The target is a DNA-binding protein of the MmcQ/YjbR family, from Terriglobus. Its site is a patch of beta strands and neighboring loops, and the starting design, a 93-residue minibinder, lays its second helix across it.

Target sequence: MANASAHLLDTVRAALLELPRVAETMQWGSNLVFWTMDKAVGGKMFALIDLDAVERPVLAFAAGPQRASHLLEIDGIRPAPYLARAHWVACDSWQALPLSQLLLELRAAYEYVGSRMPARVQRVYELPTKEYRALVRESRAALPTGRKR

Starting binder: DDDDFDDLDDDDDEDTYNLVLYFLHNKVARAKASGGGDYEAVERAIRRFIRFVRRRLRENRGSNSSESRKKRRRLKIVYKILLDLLAELIEIR

Predicted complex (target, then binder):
């Protein structure tokens, strides 16, 4: 039981990291957040995994308004609290959807969020990888220190 | 007793605060389902984020920029939600 869920988690994480430019951050302890690209260049969150969850919810993603309406009819899928304005849903278990359907929905969430980024951010996908990495470094170096000013 | 939120990005992105609220909401819901077994840990997590939010409000007190006013409004909303979560947790004793 626990080993099966760990395998599904690893499979889902690997699939997300195969999507173009996807960035993964660890937030507030053991919470994995997945971004369409690096935040410093305008990337947006589209999925998150709570690594500490023994039970529901284990996963949430930005389904978008059309797919969210369908998904919310499925047992074990519900609106993600505080993230519902962005049409996020939460899965109570790794088995809430068949794996192939879950992976399809996660790719759809990536594409939905990506399509809603400003056009100039979307054009970042056109950069060759070396130029993208340079842009990320420049953007991170330009970030304000913030707190003292 | 470490502050889980000390490494919180000082980003005024609404999604960042909503993500934390999502995780705290889930911790409270799980404590309710278990009959309060996790109560103390969840209470500590909520109180830590309250302390972080109050610190950010103090750090923004002297600024009148449009950005600072927007950040203060968001922080006050988050603070009210955190107080509600704490009250909800106390009710399940």

On that helix, the binder's Tyr22 sits among the target's Leu48, Ala60, Ala80, Pro81 and Leu83. Binder Phe23 rests against target Asn31 and Leu48, and binder Arg30 forms a salt bridge with target Asp50.

All structures and outcomes here are computed predictions, untested by experiment. Each mutant is a variant of the binder, compared with the best design so far, which we call the parent sequence.

Changing aspartate 9 to glutamate and aspartate 15 to glutamate is predicted to benefit binding. Asp15, on the second helix, grazes the target's Met45, but neither glutamate holds a steady contact, so the interface doesn't explain the gain. Glutamate generally suits helices better than aspartate, which may help. Both mutations enter the parent sequence.

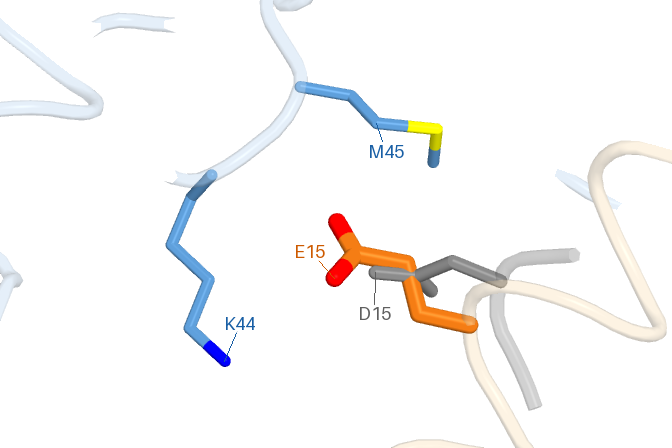
Aspartate 15 to glutamate near target Lys44 and Met45, with the old side chain in gray, the new one in orange and target residues in blue. Dashes in these pictures mark polar contacts in a single prediction; only those that persist from model to model count as bonds in the text.

A mutant with aspartate 12 to serine and phenylalanine 23 to methionine is expected to bind about as tightly as the parent sequence. Loop position 12 stays clear of the target. Flexible, hydrophobic Met23 covers the same target residues as the ring did (Trp28, Asn31 and Leu48), though binder Tyr22 slips off Leu48. The parent sequence stays.

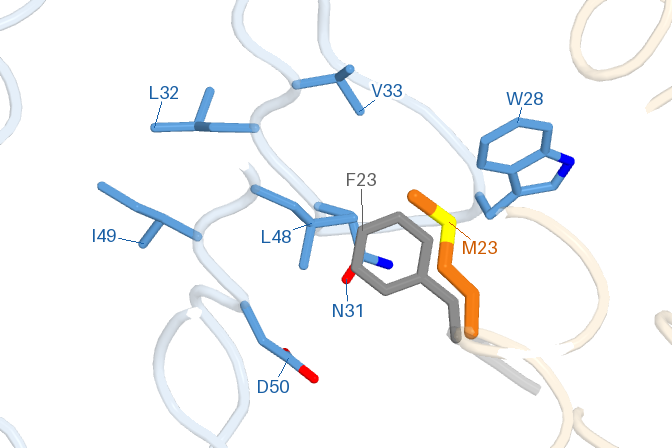
Phenylalanine 23 to methionine beside target Trp28, Asn31 and Leu48.

For leucine 21 to glutamate, arginine 30 to lysine and isoleucine 81 to leucine, the prediction is a large loss of affinity. Lys30 keeps the salt bridge to target Asp50 but gives up arginine's contact with Ala53 and its hydrogen bond to the Arg56 backbone. Binder positions 21 and 81 still touch target Tyr82, but Glu21 now presses a charge against that ring. This may be costly, although the three mutations can't be separated.

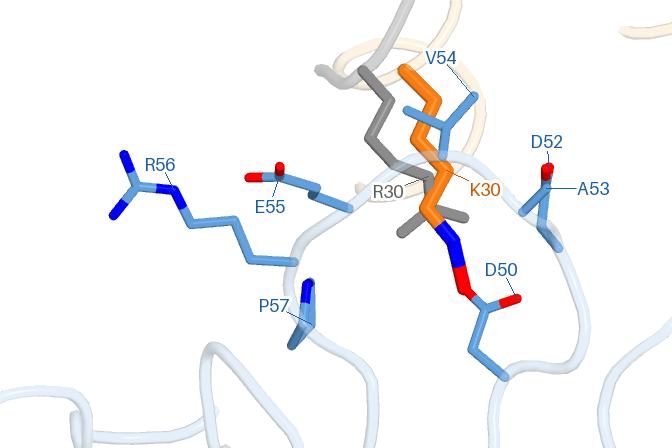
Arginine 30 to lysine among target Asp50, Ala53 and Arg56.

Next come glutamate 9 to isoleucine, tyrosine 22 to isoleucine and phenylalanine 23 to isoleucine, and the modelled result is a far looser binder. In the parent sequence, Tyr22 spans the target's Leu48, Pro57, Ala60, Ala80, Pro81 and Leu83, whereas Ile22 reaches only Leu83. Ile23 also loses Leu48, Ile9 merely brushes target Lys39, and the binder shifts. Short, branched side chains probably leave this pocket underfilled.

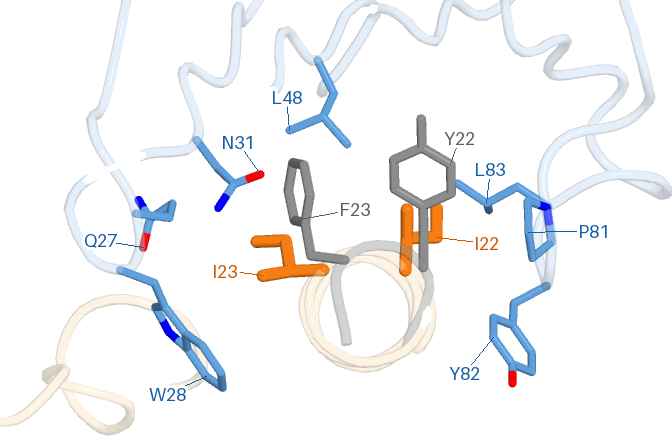
Tyrosine 22 and phenylalanine 23, each changed to isoleucine, near target Trp28, Leu48 and Leu83.

Combining asparagine 18 to tyrosine, tyrosine 22 to leucine and asparagine 26 to phenylalanine is predicted to be very detrimental to binding. Leu22 retains only the target's Ala80 and Pro81. Tyr18 packs against target Tyr82 and Leu83 but lacks asparagine's hydrogen bond to the Tyr82 backbone. Phe26 extends beyond target Pro57 to Arg78, Pro81 and Ala90, yet this extra packing apparently can't offset the losses.

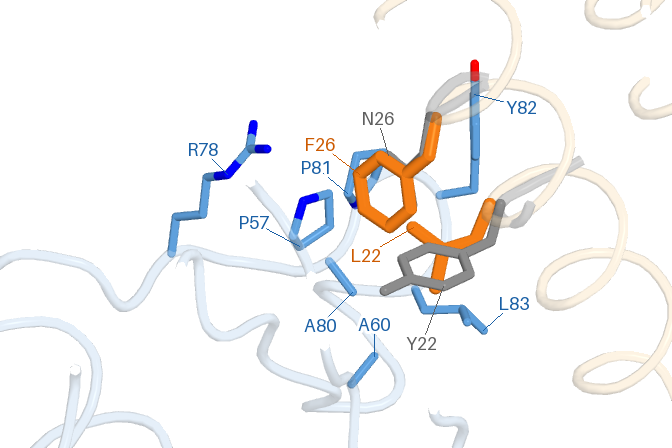
Tyrosine 22 to leucine and asparagine 26 to phenylalanine near target Pro57, Arg78, Ala80 and Pro81.

With aspartate 4 to asparagine, phenylalanine 23 to tyrosine and isoleucine 81 to methionine, the mutant is expected to bind about as tightly as the parent sequence. Tyr23 adds a hydrogen bond to the backbone of target Trp28, but both it and binder Tyr22 lose Leu48, which may be an even trade. Position 4 still skims Trp28, and Met81, on the fourth helix, still meets target Tyr82.

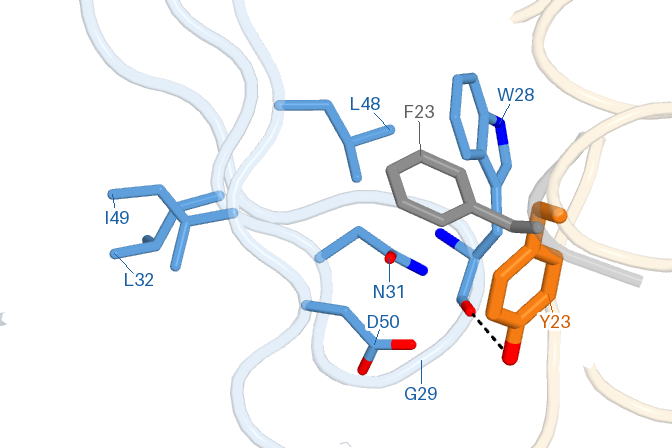
Phenylalanine 23 to tyrosine beside target Trp28, Asn31 and Leu48.

For aspartate 4 to leucine with aspartate 7 to proline, no real change in affinity is predicted. Both lie in the binder's acidic N-terminal stretch and touch the target only lightly, Leu4 around Trp28 and Pro7 at Gln27 and Arg147. Nearby, binder Asp11 gains a salt bridge to target Lys39. This stretch seems able to rearrange at little cost.

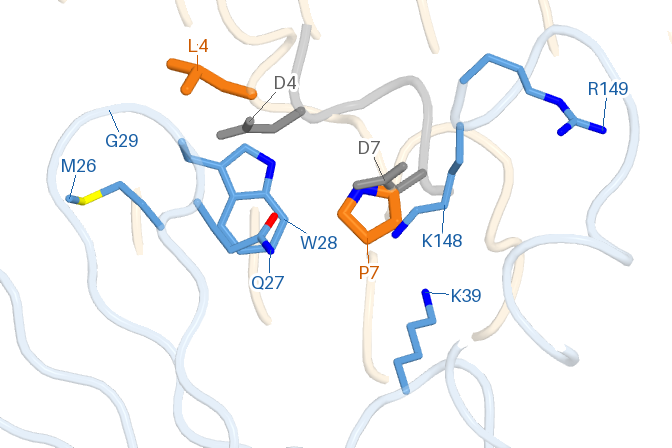
Aspartate 4 to leucine and aspartate 7 to proline near target Gln27, Trp28 and Lys39.

Phenylalanine 5 to leucine and aspartate 6 to glutamate give a binder computed to be about as tight as the parent sequence. Phe5 lies against the target's Trp28 and Leu5 lets go, while position 6 has no steady contact either way. That pairing of rings appears dispensable.

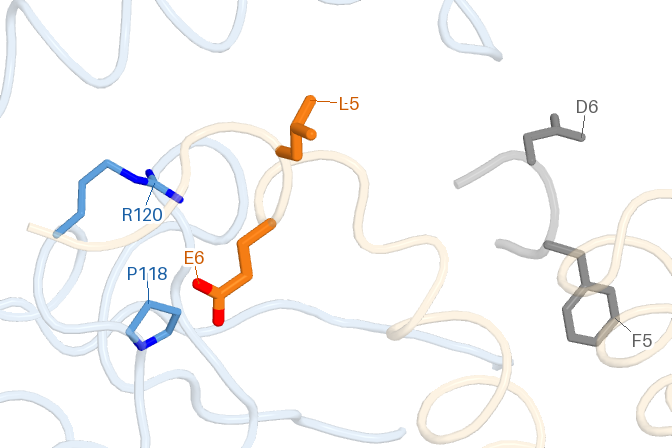
Phenylalanine 5 to leucine and aspartate 6 to glutamate, with the old binder laid onto the new pose and target Pro118 and Arg120 drawn.

Pairing aspartate 2 to glutamate with asparagine 26 to leucine is expected to be detrimental to binding. Position 2 stays away from the target, and Leu26 sits on target Pro57 just as asparagine does. The contacts offer no clear reason, though a small polar residue may better suit this spot near the target's charged Asp50 and Arg56.

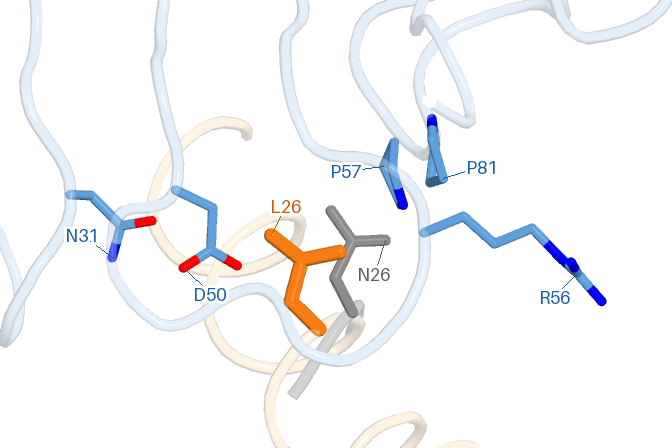
Asparagine 26 to leucine near target Asp50, Arg56 and Pro57.

The mutant carrying aspartate 4 to serine and phenylalanine 23 to tyrosine is predicted to roughly match the affinity of the parent sequence. Ser4 only grazes the target's Trp28. Tyr23 again gains the hydrogen bond to that residue's backbone while it and Tyr22 release target Leu48. Seeing this twice supports the idea of a balanced exchange.

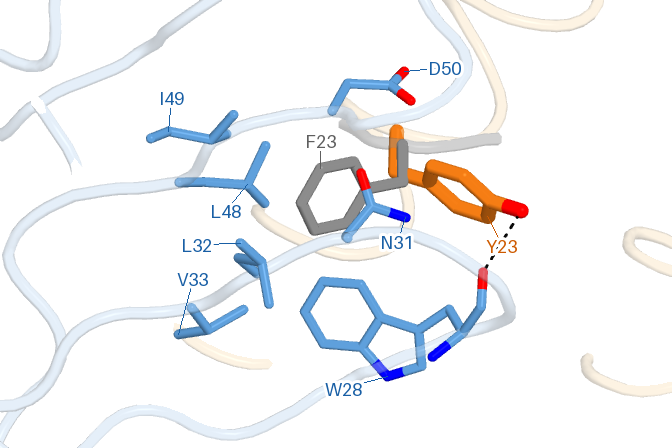
Phenylalanine 23 to tyrosine with target Trp28, Asn31 and Leu48.

For leucine 21 to isoleucine with tyrosine 22 to phenylalanine, the prediction is a steep drop in affinity. Ile21 still touches target Tyr82 and Phe22 keeps all of tyrosine's neighbors, although binder Leu19 loses target Leu48. The contacts explain little here. The missing hydroxyl may matter, or beta-branched isoleucine may sit poorly in the helix, and this mutant can't tell us which.

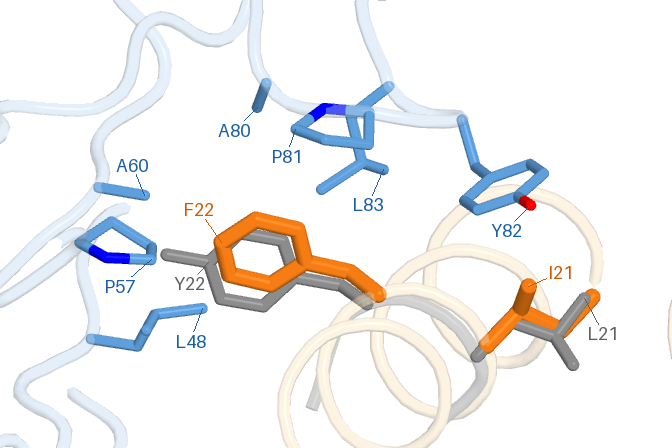
Tyrosine 22 to phenylalanine and leucine 21 to isoleucine near target Leu48, Pro81, Tyr82 and Leu83.

Now take glutamate 9 to aspartate, histidine 25 to tyrosine and arginine 74 to histidine, which yield a binder modelled as about equal to the parent sequence. Positions 9 and 74 have no steady target contact. Tyr25 lies against the target's Pro81 and Tyr82 as histidine does, suggesting that either flat ring will serve.

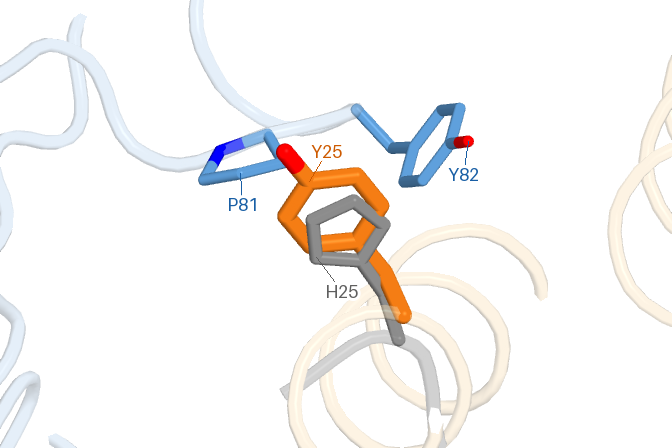
Histidine 25 to tyrosine against target Pro81 and Tyr82.

Leucine 21 to phenylalanine plus isoleucine 81 to valine is computed to be neutral for binding. One side chain grows and the other shrinks, and both stay on the target's Tyr82. That ring seems to accept hydrophobic partners of different sizes, although not every shape need work.

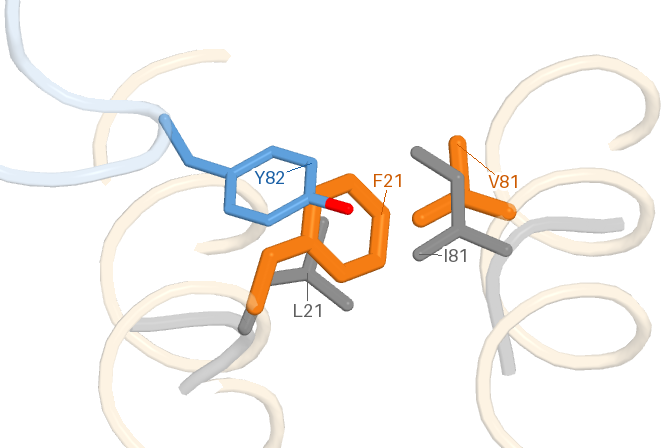
Leucine 21 to phenylalanine and isoleucine 81 to valine around target Tyr82.

With threonine 16 to serine and arginine 30 to glutamine, the binder is expected to hold on about as tightly as the parent sequence. Ser16 brushes target Met45. Gln30 gives up the salt bridge to target Asp50 and the hydrogen bond to the Arg56 backbone, leaving only light contact with Asp50 and Ala53. Arginine's bonds thus look optional, which casts more suspicion on Glu21 in the earlier Lys30 mutant.

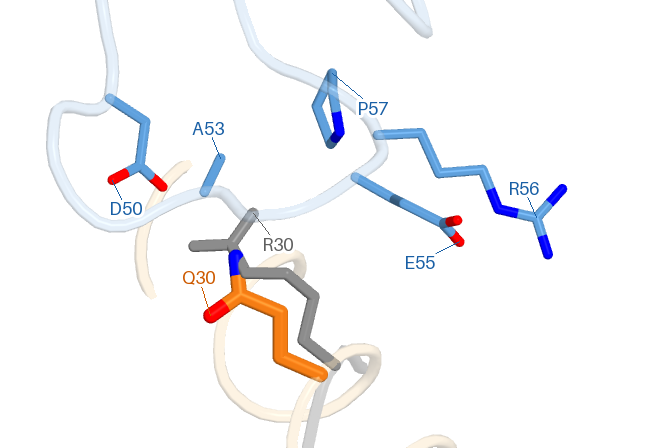
Arginine 30 to glutamine near target Asp50, Ala53 and Arg56.

For phenylalanine 5 to glutamate with lysine 27 to glutamate, a loss of affinity is predicted. Glu5 leaves target Trp28, but so did Leu5 without harm, so the charge reversal on the second helix is the likelier cause. Lys27 pairs with target Asp50, whereas Glu27 turns to Arg56. The binder shifts, bringing its Arg30 near the like-charged Arg56 and taking its Asn26 off target Pro57.

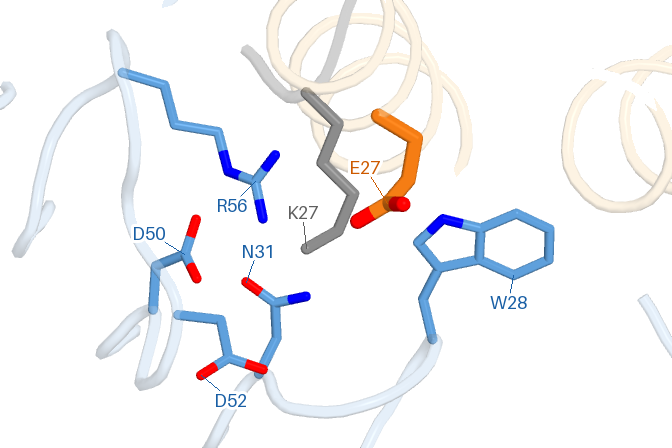
Lysine 27 to glutamate near target Asp50, Asp52 and Arg56.

Aspartate 4 to methionine, valine 20 to glutamine and tyrosine 22 to leucine together produce a looser binder in the prediction. Met4 now packs against target Trp28, and Gln20 keeps valine's contact there. Leu22, however, holds only target Pro81, and the binder moves, with its Asn26 leaving Pro57. New salt bridges to target Lys44 and Arg85 apparently don't make up for the emptier pocket.

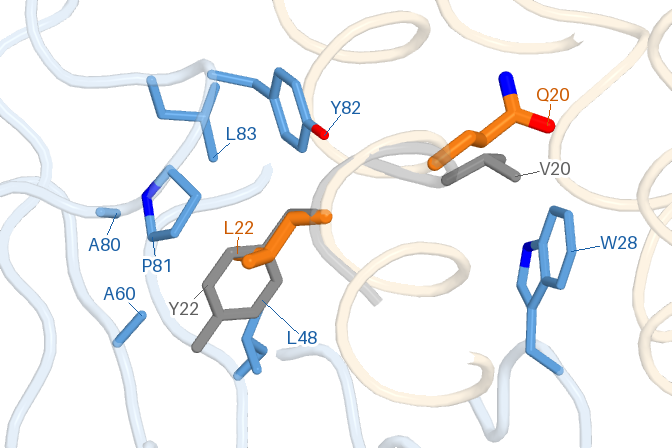
Tyrosine 22 to leucine and valine 20 to glutamine near target Trp28, Leu48 and Pro81.

Phenylalanine 23 to histidine with alanine 41 to arginine is expected to be beneficial for binding. His23 stays against target Trp28 and hydrogen bonds to both its backbone and Asn31, although binder positions 19, 22 and 23 all lose target Leu48. On the third helix, Arg41 reaches a salt bridge with target Asp52, where alanine made no steady contact. Either mutation could account for the gain, and both join the parent sequence.

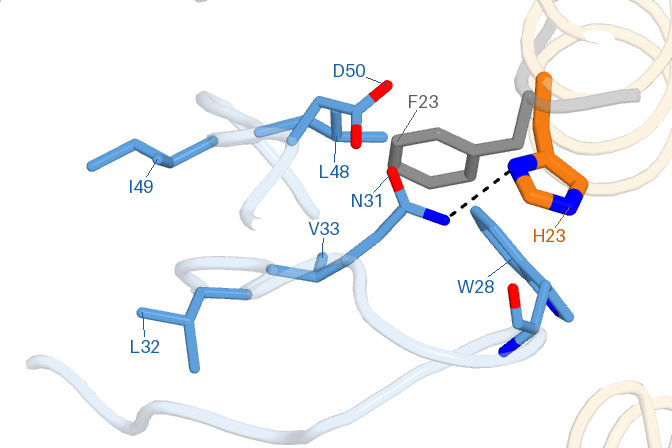
Phenylalanine 23 to histidine beside target Trp28, Asn31 and Leu48.

A mutant with leucine 19 to alanine, alanine 29 to glutamate and alanine 33 to arginine is predicted to bind more tightly than this new parent sequence. Ala19 keeps the target's Trp28 and Met45 but drops Leu83 and Trp88, and binder Tyr22 regains Leu48, perhaps because it has more room. Glu29 has no steady contact. Where Ala33 only grazed target Glu55, Arg33 forms a salt bridge with it and a hydrogen bond to the Arg56 backbone, despite that residue's like charge. The credit can't be divided, and all three mutations are kept.

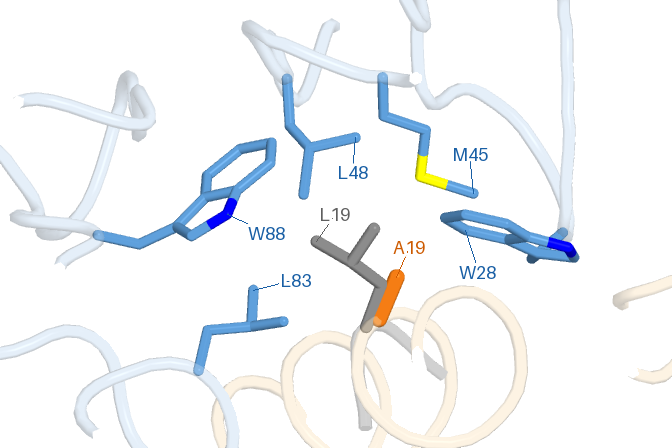
Leucine 19 to alanine among target Trp28, Met45, Leu48, Leu83 and Trp88.

This last mutant is the best overall, with a confidently modelled interface and far better predicted binding than the starting design. It carries Glu9, Glu15, Ala19, His23, Glu29, Arg33 and Arg41.

Final binder: DDDDFDDLEDDDDEETYNAVLYHLHNKVERAKRSGGGDYERVERAIRRFIRFVRRRLRENRGSNSSESRKKRRRLKIVYKILLDLLAELIEIR

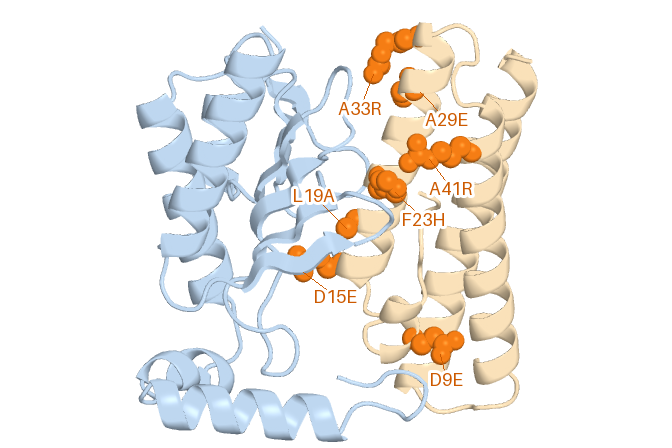
The final complex, with the target in pale blue, the binder in pale orange and side chains that differ from the start as orange spheres.

The predictions favor a binder anchored by its second helix, with tyrosine at position 22 filling the pocket around the target's Leu48, Ala60, Pro81 and Leu83. Every mutant that replaces it fares worse, though each carries other mutations too. Target Tyr82 seems to want hydrophobic partners at binder positions 21 (leucine or phenylalanine) and 81, and a flat ring at 25. Position 23 accepts several side chains, and the best design uses histidine to hydrogen bond with target Trp28 and Asn31, with a small alanine nearby at 19.

Toward the target's acidic Asp50, Asp52 and Glu55, the predictions lean to positive charge: Lys27, Arg33 and Arg41, with arginine or glutamine at 30. The binder's N-terminal stretch tolerates many changes. Smaller aliphatic residues at 22 are best avoided and, less certainly, so are glutamate at 21 or 27, bulky hydrophobic residues in place of Asn26, and Ile21 combined with Phe22.